The target, a GntR-family transcriptional regulator from Clostridia: MLLRIEFESDIPIYMQIKNQIIEGIALGMLKEGDELPSIRQLASDFGINLHTVKKAYDILKDEGFLNVHRRKGYVVTKNATADDNFIESLKKEIHPILANAYCRGMTQDEILRICKEILEQFKNKV

The starting binder, a nanobody: DVQLVESGGGLVQPGGSLRLSCAASGFTFSLKVMGWFRQAPGKEREFIGAINVSSGRTFYAVSVKGRFTISRDNSKNTLYLQMNSLRPEDTAVYYCAADRNVIFGPRSRSAYWGQGTLVTVSS

Predicted structure:
Amino acid sequence: MLLRIEFESDIPIYMQIKNQIIEGIALGMLKEGDELPSIRQLASDFGINLHTVKKAYDILKDEGFLNVHRRKGYVVTKNATADDNFIESLKKEIHPILANAYCRGMTQDEILRICKEILEQFKNKV
Amino acid sequence: DVQLVESGGGLVQPGGSLRLSCAASGFTFSLKVMGWFRQAPGKEREFIGAINVSSGRTFYAVSVKGRFTISRDNSKNTLYLQMNSLRPEDTAVYYCAADRNVIFGPRSRSAYWGQGTLVTVSS
Repeated sequence: MLLRIEFESDIPIYMQIKNQIIEGIALGMLKEGDELPSIRQLASDFGINLHTVKKAYDILKDEGFLNVHRRKGYVVTKNATADDNFIESLKKEIHPILANAYCRGMTQDEILRICKEILEQFKNKV
Repeated sequence: DVQLVESGGGLVQPGGSLRLSCAASGFTFSLKVMGWFRQAPGKEREFIGAINVSSGRTFYAVSVKGRFTISRDNSKNTLYLQMNSLRPEDTAVYYCAADRNVIFGPRSRSAYWGQGTLVTVSS
């Protein structure tokens, strides 16, 4: 997968890394068992603070997207689940996005069509 | 060590098509991703698209989606870029890239790069 860091973005760099790795898994660019670069290697390769990369990797591990192996380092895994806490957090994160779209005059069907189009990207990728 | 050699660059009129090739040699069995970048004078190297070597899945930048197609010859370790509906903005040096890591980018030090091939789109 491609990683692209925007240093002038309002989005923290650790969040950019986290979001792009999750997207790479969803699109099939990363698959279970794939070995990621070490924290030090990714930090050096992209000119990112080592603690920033560690923060992103640790969050991904805690959320079940990565596991740590003694010899392989950080490896993509399929342990992330949609439990009640995740579902509640998802509702909170989506709420302001949907409120914005609603205030701009988007209908329920238009919003759901956009969601379906995005989700189809994950289903139709080989 | 891995070596990448691009070919197929040249002059083409707007609306034309061009096919670039990238031959990979050396220890290619460990490559996990291959892709294309381009660089116009005075600009940063721009991602074009990539292919996951094991799954064959492709991914494209928004600027070229629907116009450019990446493919790979399973038997020859050769990556292709089919460029259709070319525009003057597509004028750049095109670079083949490969990585043993599944995460790479234009600033990645772990990536292998070709020397580039010039594509000029002009009337």

Numbering is sequential along each chain rather than by an antibody scheme, and residues are the binder's unless labelled as the target's. The site joins target Met1 to Leu3, target Leu27 to Pro37, and a helix bearing target Asp45 and Phe46. CDR3 reaches all three regions, CDR2 lies near target Met29, and framework Phe37 and Phe47 cover target Leu2. All structures and binding outcomes here come from computation, not experiment.

Q: What does changing Ser54 to Trp in CDR2 do to binding?

A: It weakens predicted binding. Serine only grazes target Lys31, and the mutant cannot be placed reliably, so contacts offer no explanation.

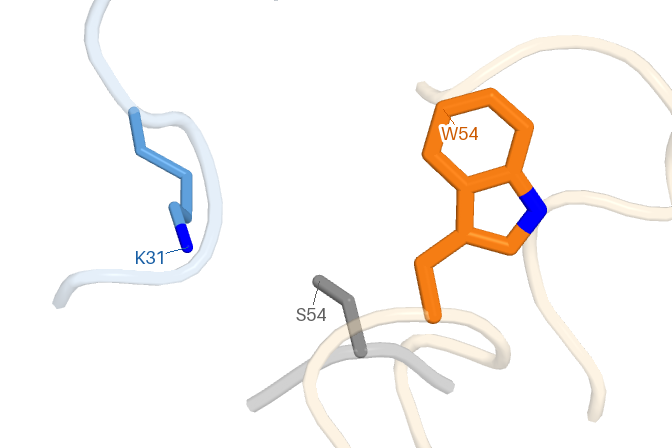
Ser54 to Trp near target Lys31, with the old side chain gray, the new one orange and the target blue. In every panel, a dashed line is a polar contact in that particular model; the discussion ignores those that don't recur across predictions.

Q: Do Ile103 to Phe and Arg109 to Asn, both in CDR3, make a better or a worse binder?

A: A worse one, by prediction. Ile103 nestles among target Met1, Leu3, Ile21, Leu36, Pro37 and Phe46, while Arg109 rests against target Asp45. The mutant's position is uncertain, and either substitution could be responsible.

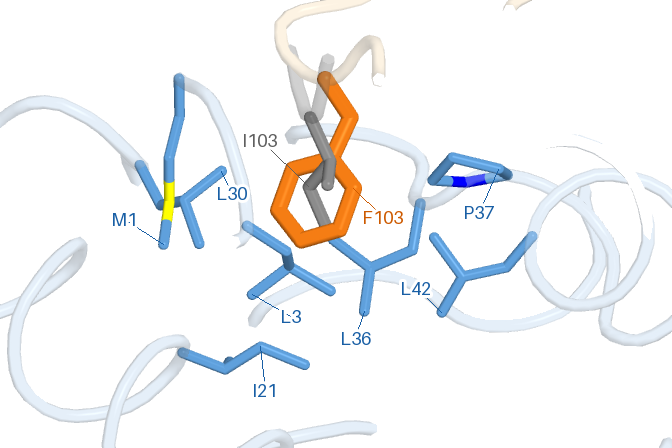
Ile103 to Phe among target Met1, Leu3, Ile21 and Pro37.

Q: Does Ser55 to His in CDR2 reduce affinity for the target?

A: No, predicted affinity increases. Serine hardly reaches target Gly28, whereas histidine lies against target Lys31 and hydrogen-bonds to target Asp34, as Asn52 now also does. The larger polar side chain probably bridges a gap to this charged loop. This mutant becomes the current lead.

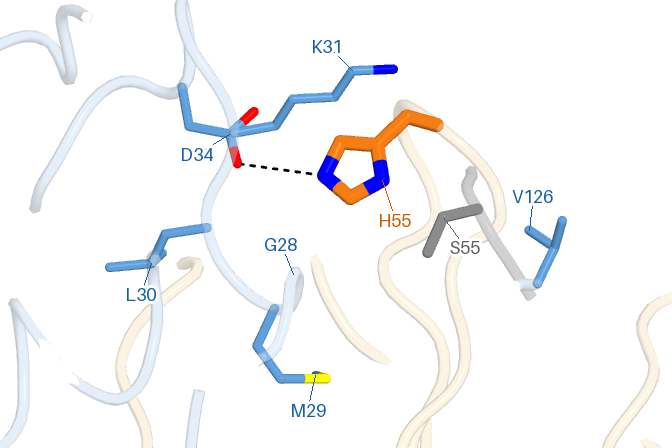
Ser55 to His beside target Gly28, Lys31 and Asp34.

Q: Assume Ile103 to Trp and Arg109 to Lys are introduced. Is binding predicted to drop?

A: Yes, sharply. In the current lead, Ile103 fills the hydrophobic pocket and Arg109 shares a backbone hydrogen bond with target Asp45. Tryptophan may be too bulky, but the mutant has no dependable structure and neither substitution is isolated.

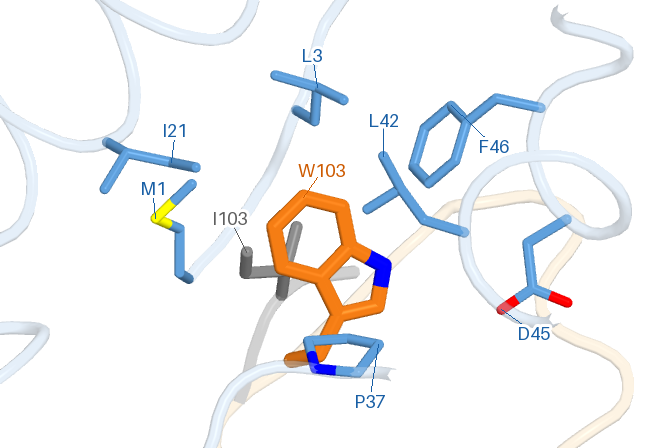
Ile103 to Trp among target Met1, Leu3, Pro37 and Phe46.

Q: Do Phe59 to Met in CDR2 and Ser108 to Arg in CDR3 weaken the interaction?

A: Yes, the modelled interaction weakens. Met59 keeps target Met29 and adds target Met1, while Arg108 trades target Phe46 for a salt bridge with target Asp45. Asn101 and Arg109 lose their hydrogen bonds to that aspartate, so the new bridge may simply displace existing partners.

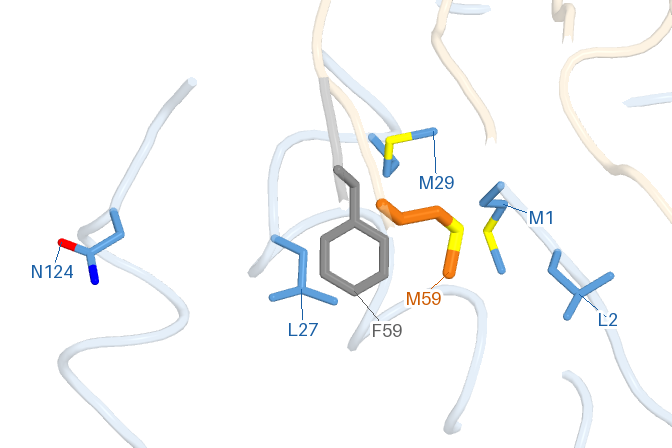
Phe59 to Met near target Met1 and Met29.

Q: What do Ser54 to Asp and, in CDR3, Gly105 to Ala do to binding?

A: They weaken predicted binding. Ser54 brushes target Asp34, but Asp54 finds no lasting partner, perhaps through charge repulsion. Ala105 meets target Asp45 and Phe46 where glycine makes little contact, yet Ile103 loses target Ile21 and Phe46.

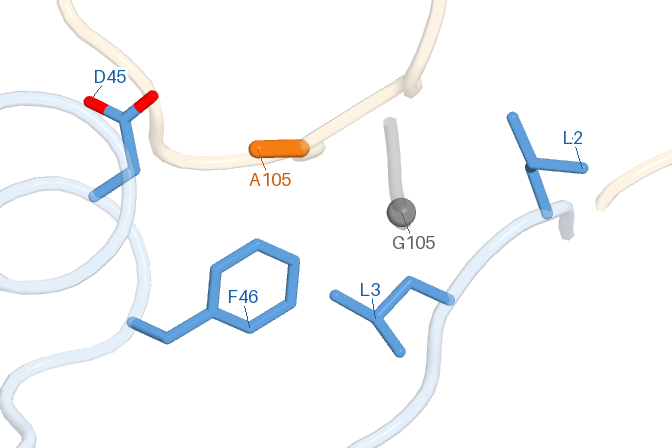
Gly105 to Ala beside target Asp45 and Phe46.

Q: Does Arg57 to Lys in CDR2 make a better or a worse binder?

A: Neither; predicted binding stays comparable. Contact shifts from target Gly28 and Val126 to target Asn124, suggesting that either long, positive side chain serves here. The current lead keeps arginine.

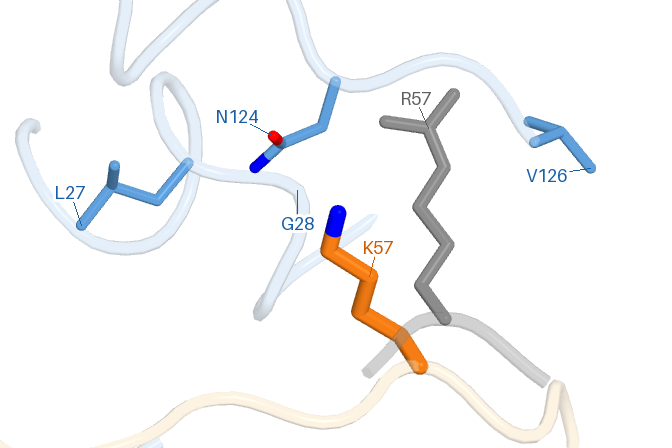
Arg57 to Lys near target Gly28, Asn124 and Val126.

Q: Does Phe59 to Asp reduce affinity?

A: No, computed affinity increases. Both side chains touch target Met29, but Arg57 now also reaches it and hydrogen-bonds to the backbone of target Leu27. Aspartate may help orient that arginine, although Asn52 and Asn101 each lose a hydrogen bond. The current lead now carries His55 and Asp59.

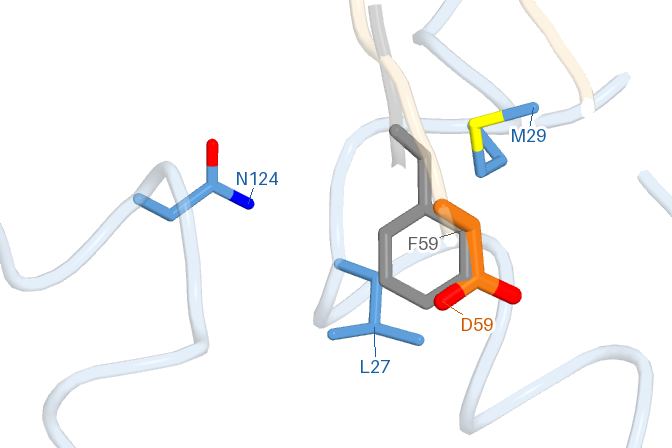
Phe59 to Asp near target Leu27 and Met29.

Q: Assume Ile103 to Phe and Arg107 to Pro are introduced in CDR3. Is binding predicted to drop?

A: Yes, steeply. Ile103 occupies the pocket, while Arg107 only skims target Asp45. Proline could distort the loop, but with paired substitutions and no reliable placement, the cause stays open.

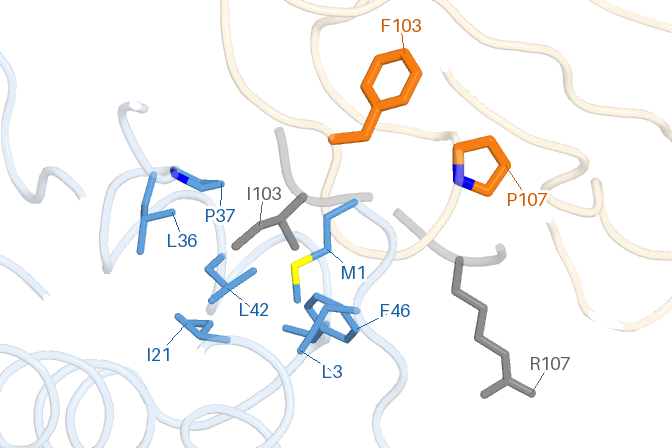
Ile103 to Phe and Arg107 to Pro, with target Met1, Leu3, Pro37 and Phe46.

Q: Does Ser108 to Phe weaken the interaction?

A: Yes, the predicted interaction is far weaker. Serine sits against target Phe46, whereas phenylalanine finds no stable contact. Ile103 also loses target Phe46 and Phe37 loses target Leu2, suggesting that bulk here unsettles the wider interface.

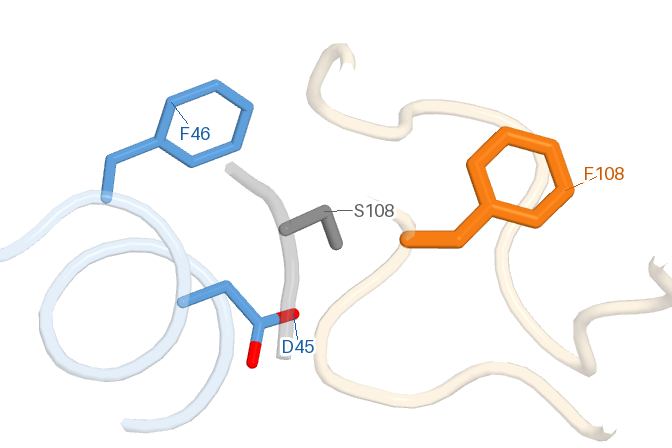
Ser108 to Phe near target Asp45 and Phe46.

Q: What does Phe104 to His in CDR3 do to binding?

A: It greatly weakens predicted binding. Phe104 leans on target Leu2 and pairs its backbone with target Met1 and Leu3. The mutant yields no trustworthy arrangement; a more polar ring probably suits that leucine poorly.

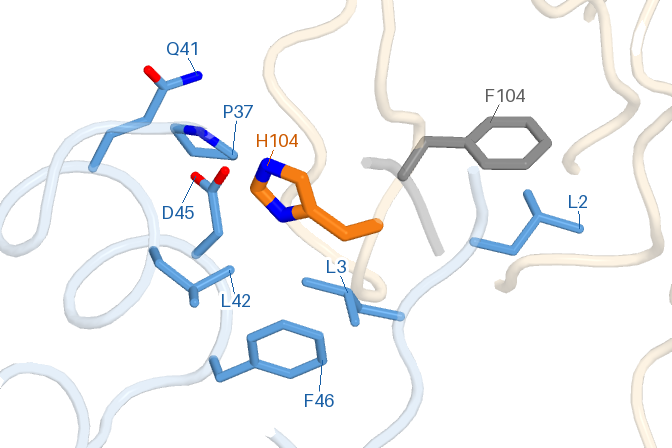
Phe104 to His with target Leu2, Leu3 and Phe46.

Q: Does Arg109 to Asn alone make a better or a worse binder?

A: A much worse one, by prediction. Arginine lies against target Asp45, while the shorter, neutral asparagine scarcely reaches target Ser44 and Asp45. Asn52 also loses its hydrogen bond to target Met29. Length, positive charge or both may matter beside this acidic spot.

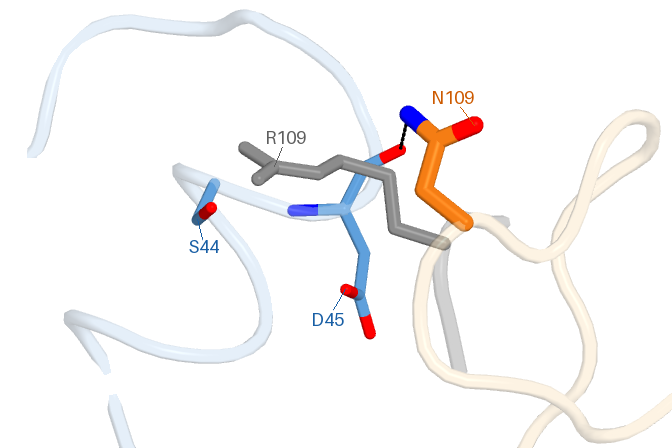
Arg109 to Asn beside target Ser44 and Asp45.

Q: Do Ile103 to Phe and Gly105 to Val reduce affinity?

A: No, predicted affinity increases. Phe103 keeps target Met1, Leu3 and Pro37 and gains target Leu30, but gives up target Ile21, Leu36 and Phe46. Val105 now covers target Phe46, and Asp59 gains a hydrogen bond to the backbone of target Met1. Valine may fill space that Phe103 leaves open, though neither is tested alone. Both join the current lead.

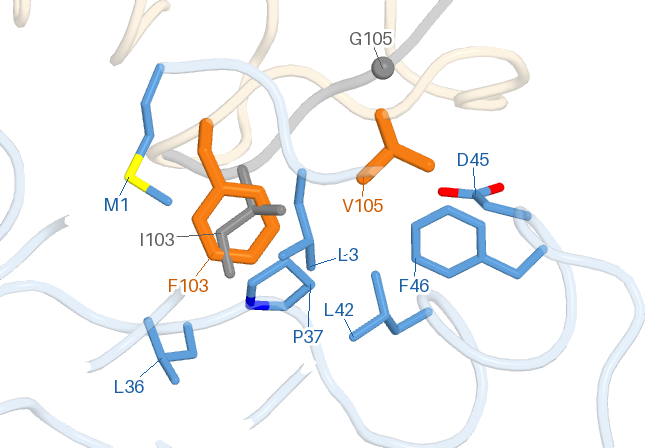
Ile103 to Phe and Gly105 to Val among target Met1, Leu3, Pro37 and Phe46.

Q: Assume Val33 to Glu is introduced in CDR1. Is binding predicted to drop?

A: Yes, by a wide margin. Valine lightly touches target Met1. Glutamate hydrogen-bonds to that residue's backbone, but Asp59 loses its own bond there, and Ser110 loses one to target Gln41. The two carboxylates may compete for the target's N-terminus.

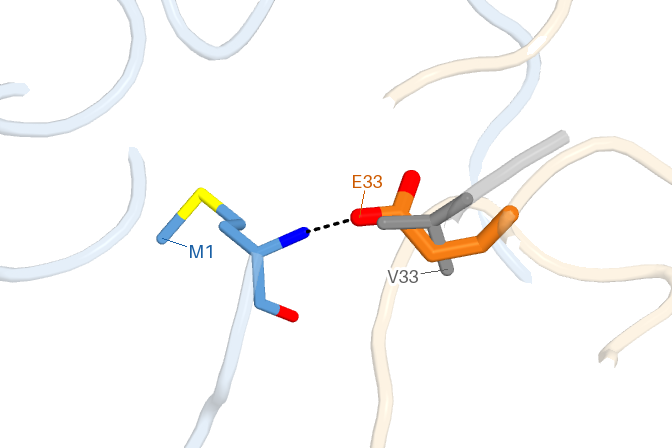
Val33 to Glu beside target Met1.

Q: Do His55 to Glu and Arg109 to Tyr weaken the interaction?

A: Yes, the computed interaction weakens severely. His55 contacts target Met29 and Lys31, and the Arg109 backbone hydrogen-bonds to target Asp45. Target Asp34 might repel glutamate, but the mutant's placement is unresolved and tyrosine could also be at fault.

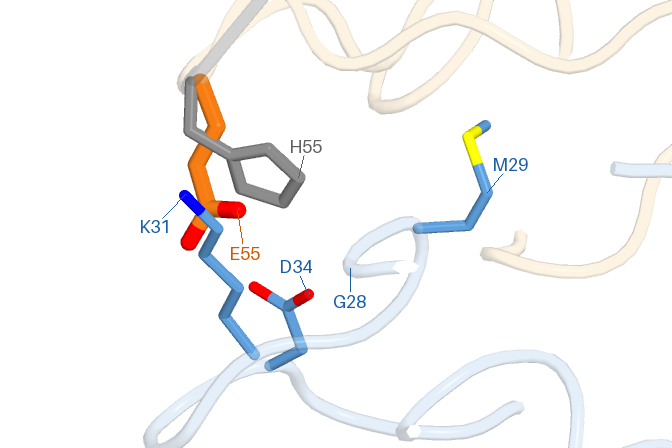
His55 to Glu, overlaid on the current lead's pose, near target Met29, Lys31 and Asp34.

Q: What does Phe104 to Met do to binding?

A: It weakens predicted binding greatly. The backbone bonds to target Met1 and Leu3 survive, but contact with target Leu2 disappears, and Phe47 and Asp59 each lose an interaction with target Met1. A flexible chain seems a poor replacement for the flat ring.

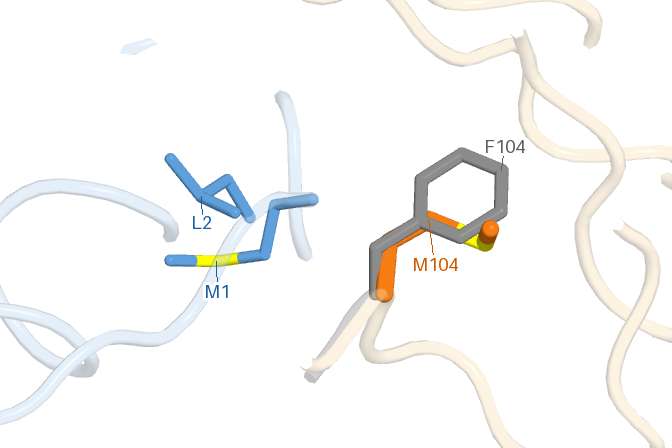
Phe104 to Met beside target Met1 and Leu2.

Q: Do Phe104 to Ile and Val105 to Leu make a better or a worse binder?

A: A far worse one, as modelled. Ile104 loses target Leu2 and the backbone bond to target Leu3. Leu105 extends beyond target Phe46 to target Leu3 and Asp45, while Asp59 loses its bond to target Met1. This fits a need for Phe104, though leucine may contribute.

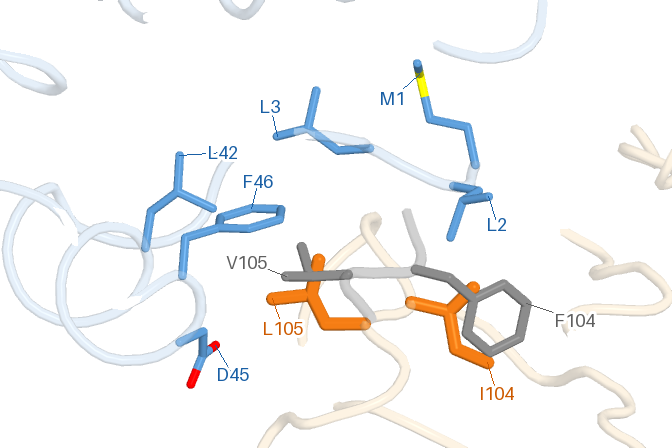
Phe104 to Ile and Val105 to Leu near target Leu2, Leu3, Asp45 and Phe46.

Q: Does Val102 to Trp in CDR3 reduce affinity?

A: Yes, expected affinity falls sharply. Tryptophan keeps valine's contacts with target Leu30 and Asp34 and adds target Glu35. However, His55 loses target Met29 and Asp59 loses its bond to target Met1, so the large ring may nudge CDR2 out of position.

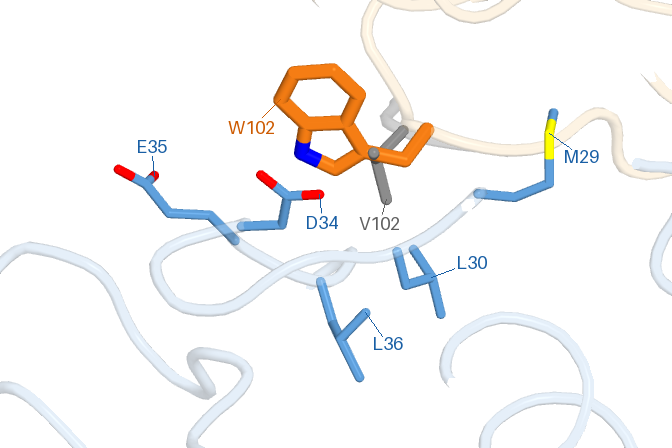
Val102 to Trp beside target Leu30, Asp34 and Glu35.

The best design carries Ser55 to His, Phe59 to Asp, Ile103 to Phe and Gly105 to Val. Its interface is modelled with confidence, and it is predicted to bind far better than the starting nanobody.

Its sequence: DVQLVESGGGLVQPGGSLRLSCAASGFTFSLKVMGWFRQAPGKEREFIGAINVSHGRTDYAVSVKGRFTISRDNSKNTLYLQMNSLRPEDTAVYYCAADRNVFFVPRSRSAYWGQGTLVTVSS

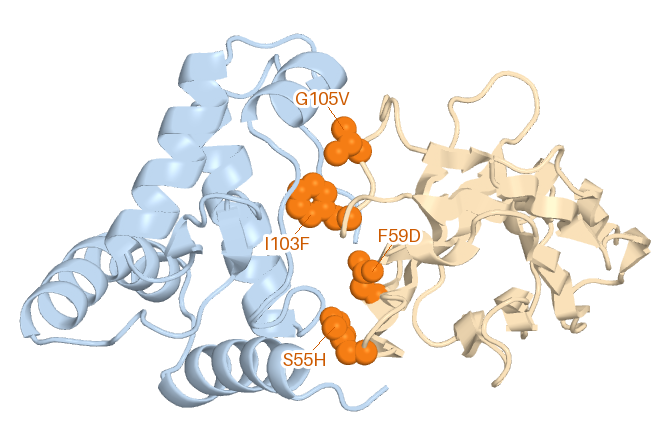
The final complex, with the target pale blue, the binder pale orange and the substituted side chains as orange spheres.

Against this target, the predictions favor a hydrophobic CDR3 anchored by Phe104, whose backbone pairs with target Met1 and Leu3 while its ring joins Phe37 and Phe47 around target Leu2. They favor compact Val102, with Phe103 and Val105 together covering the pocket and target Phe46. Around that core they prefer polar residues: His55 by target Lys31, Asp59 by target Met1, arginine or lysine at 57, and Arg109 by target Asp45.

The predictions disfavor bulk at 102 or 108, tryptophan at 54, glutamate at 33 and every tested replacement of Phe104. They also caution against gaining a local contact at the expense of established hydrogen bonds, especially the one from Asp59 to target Met1.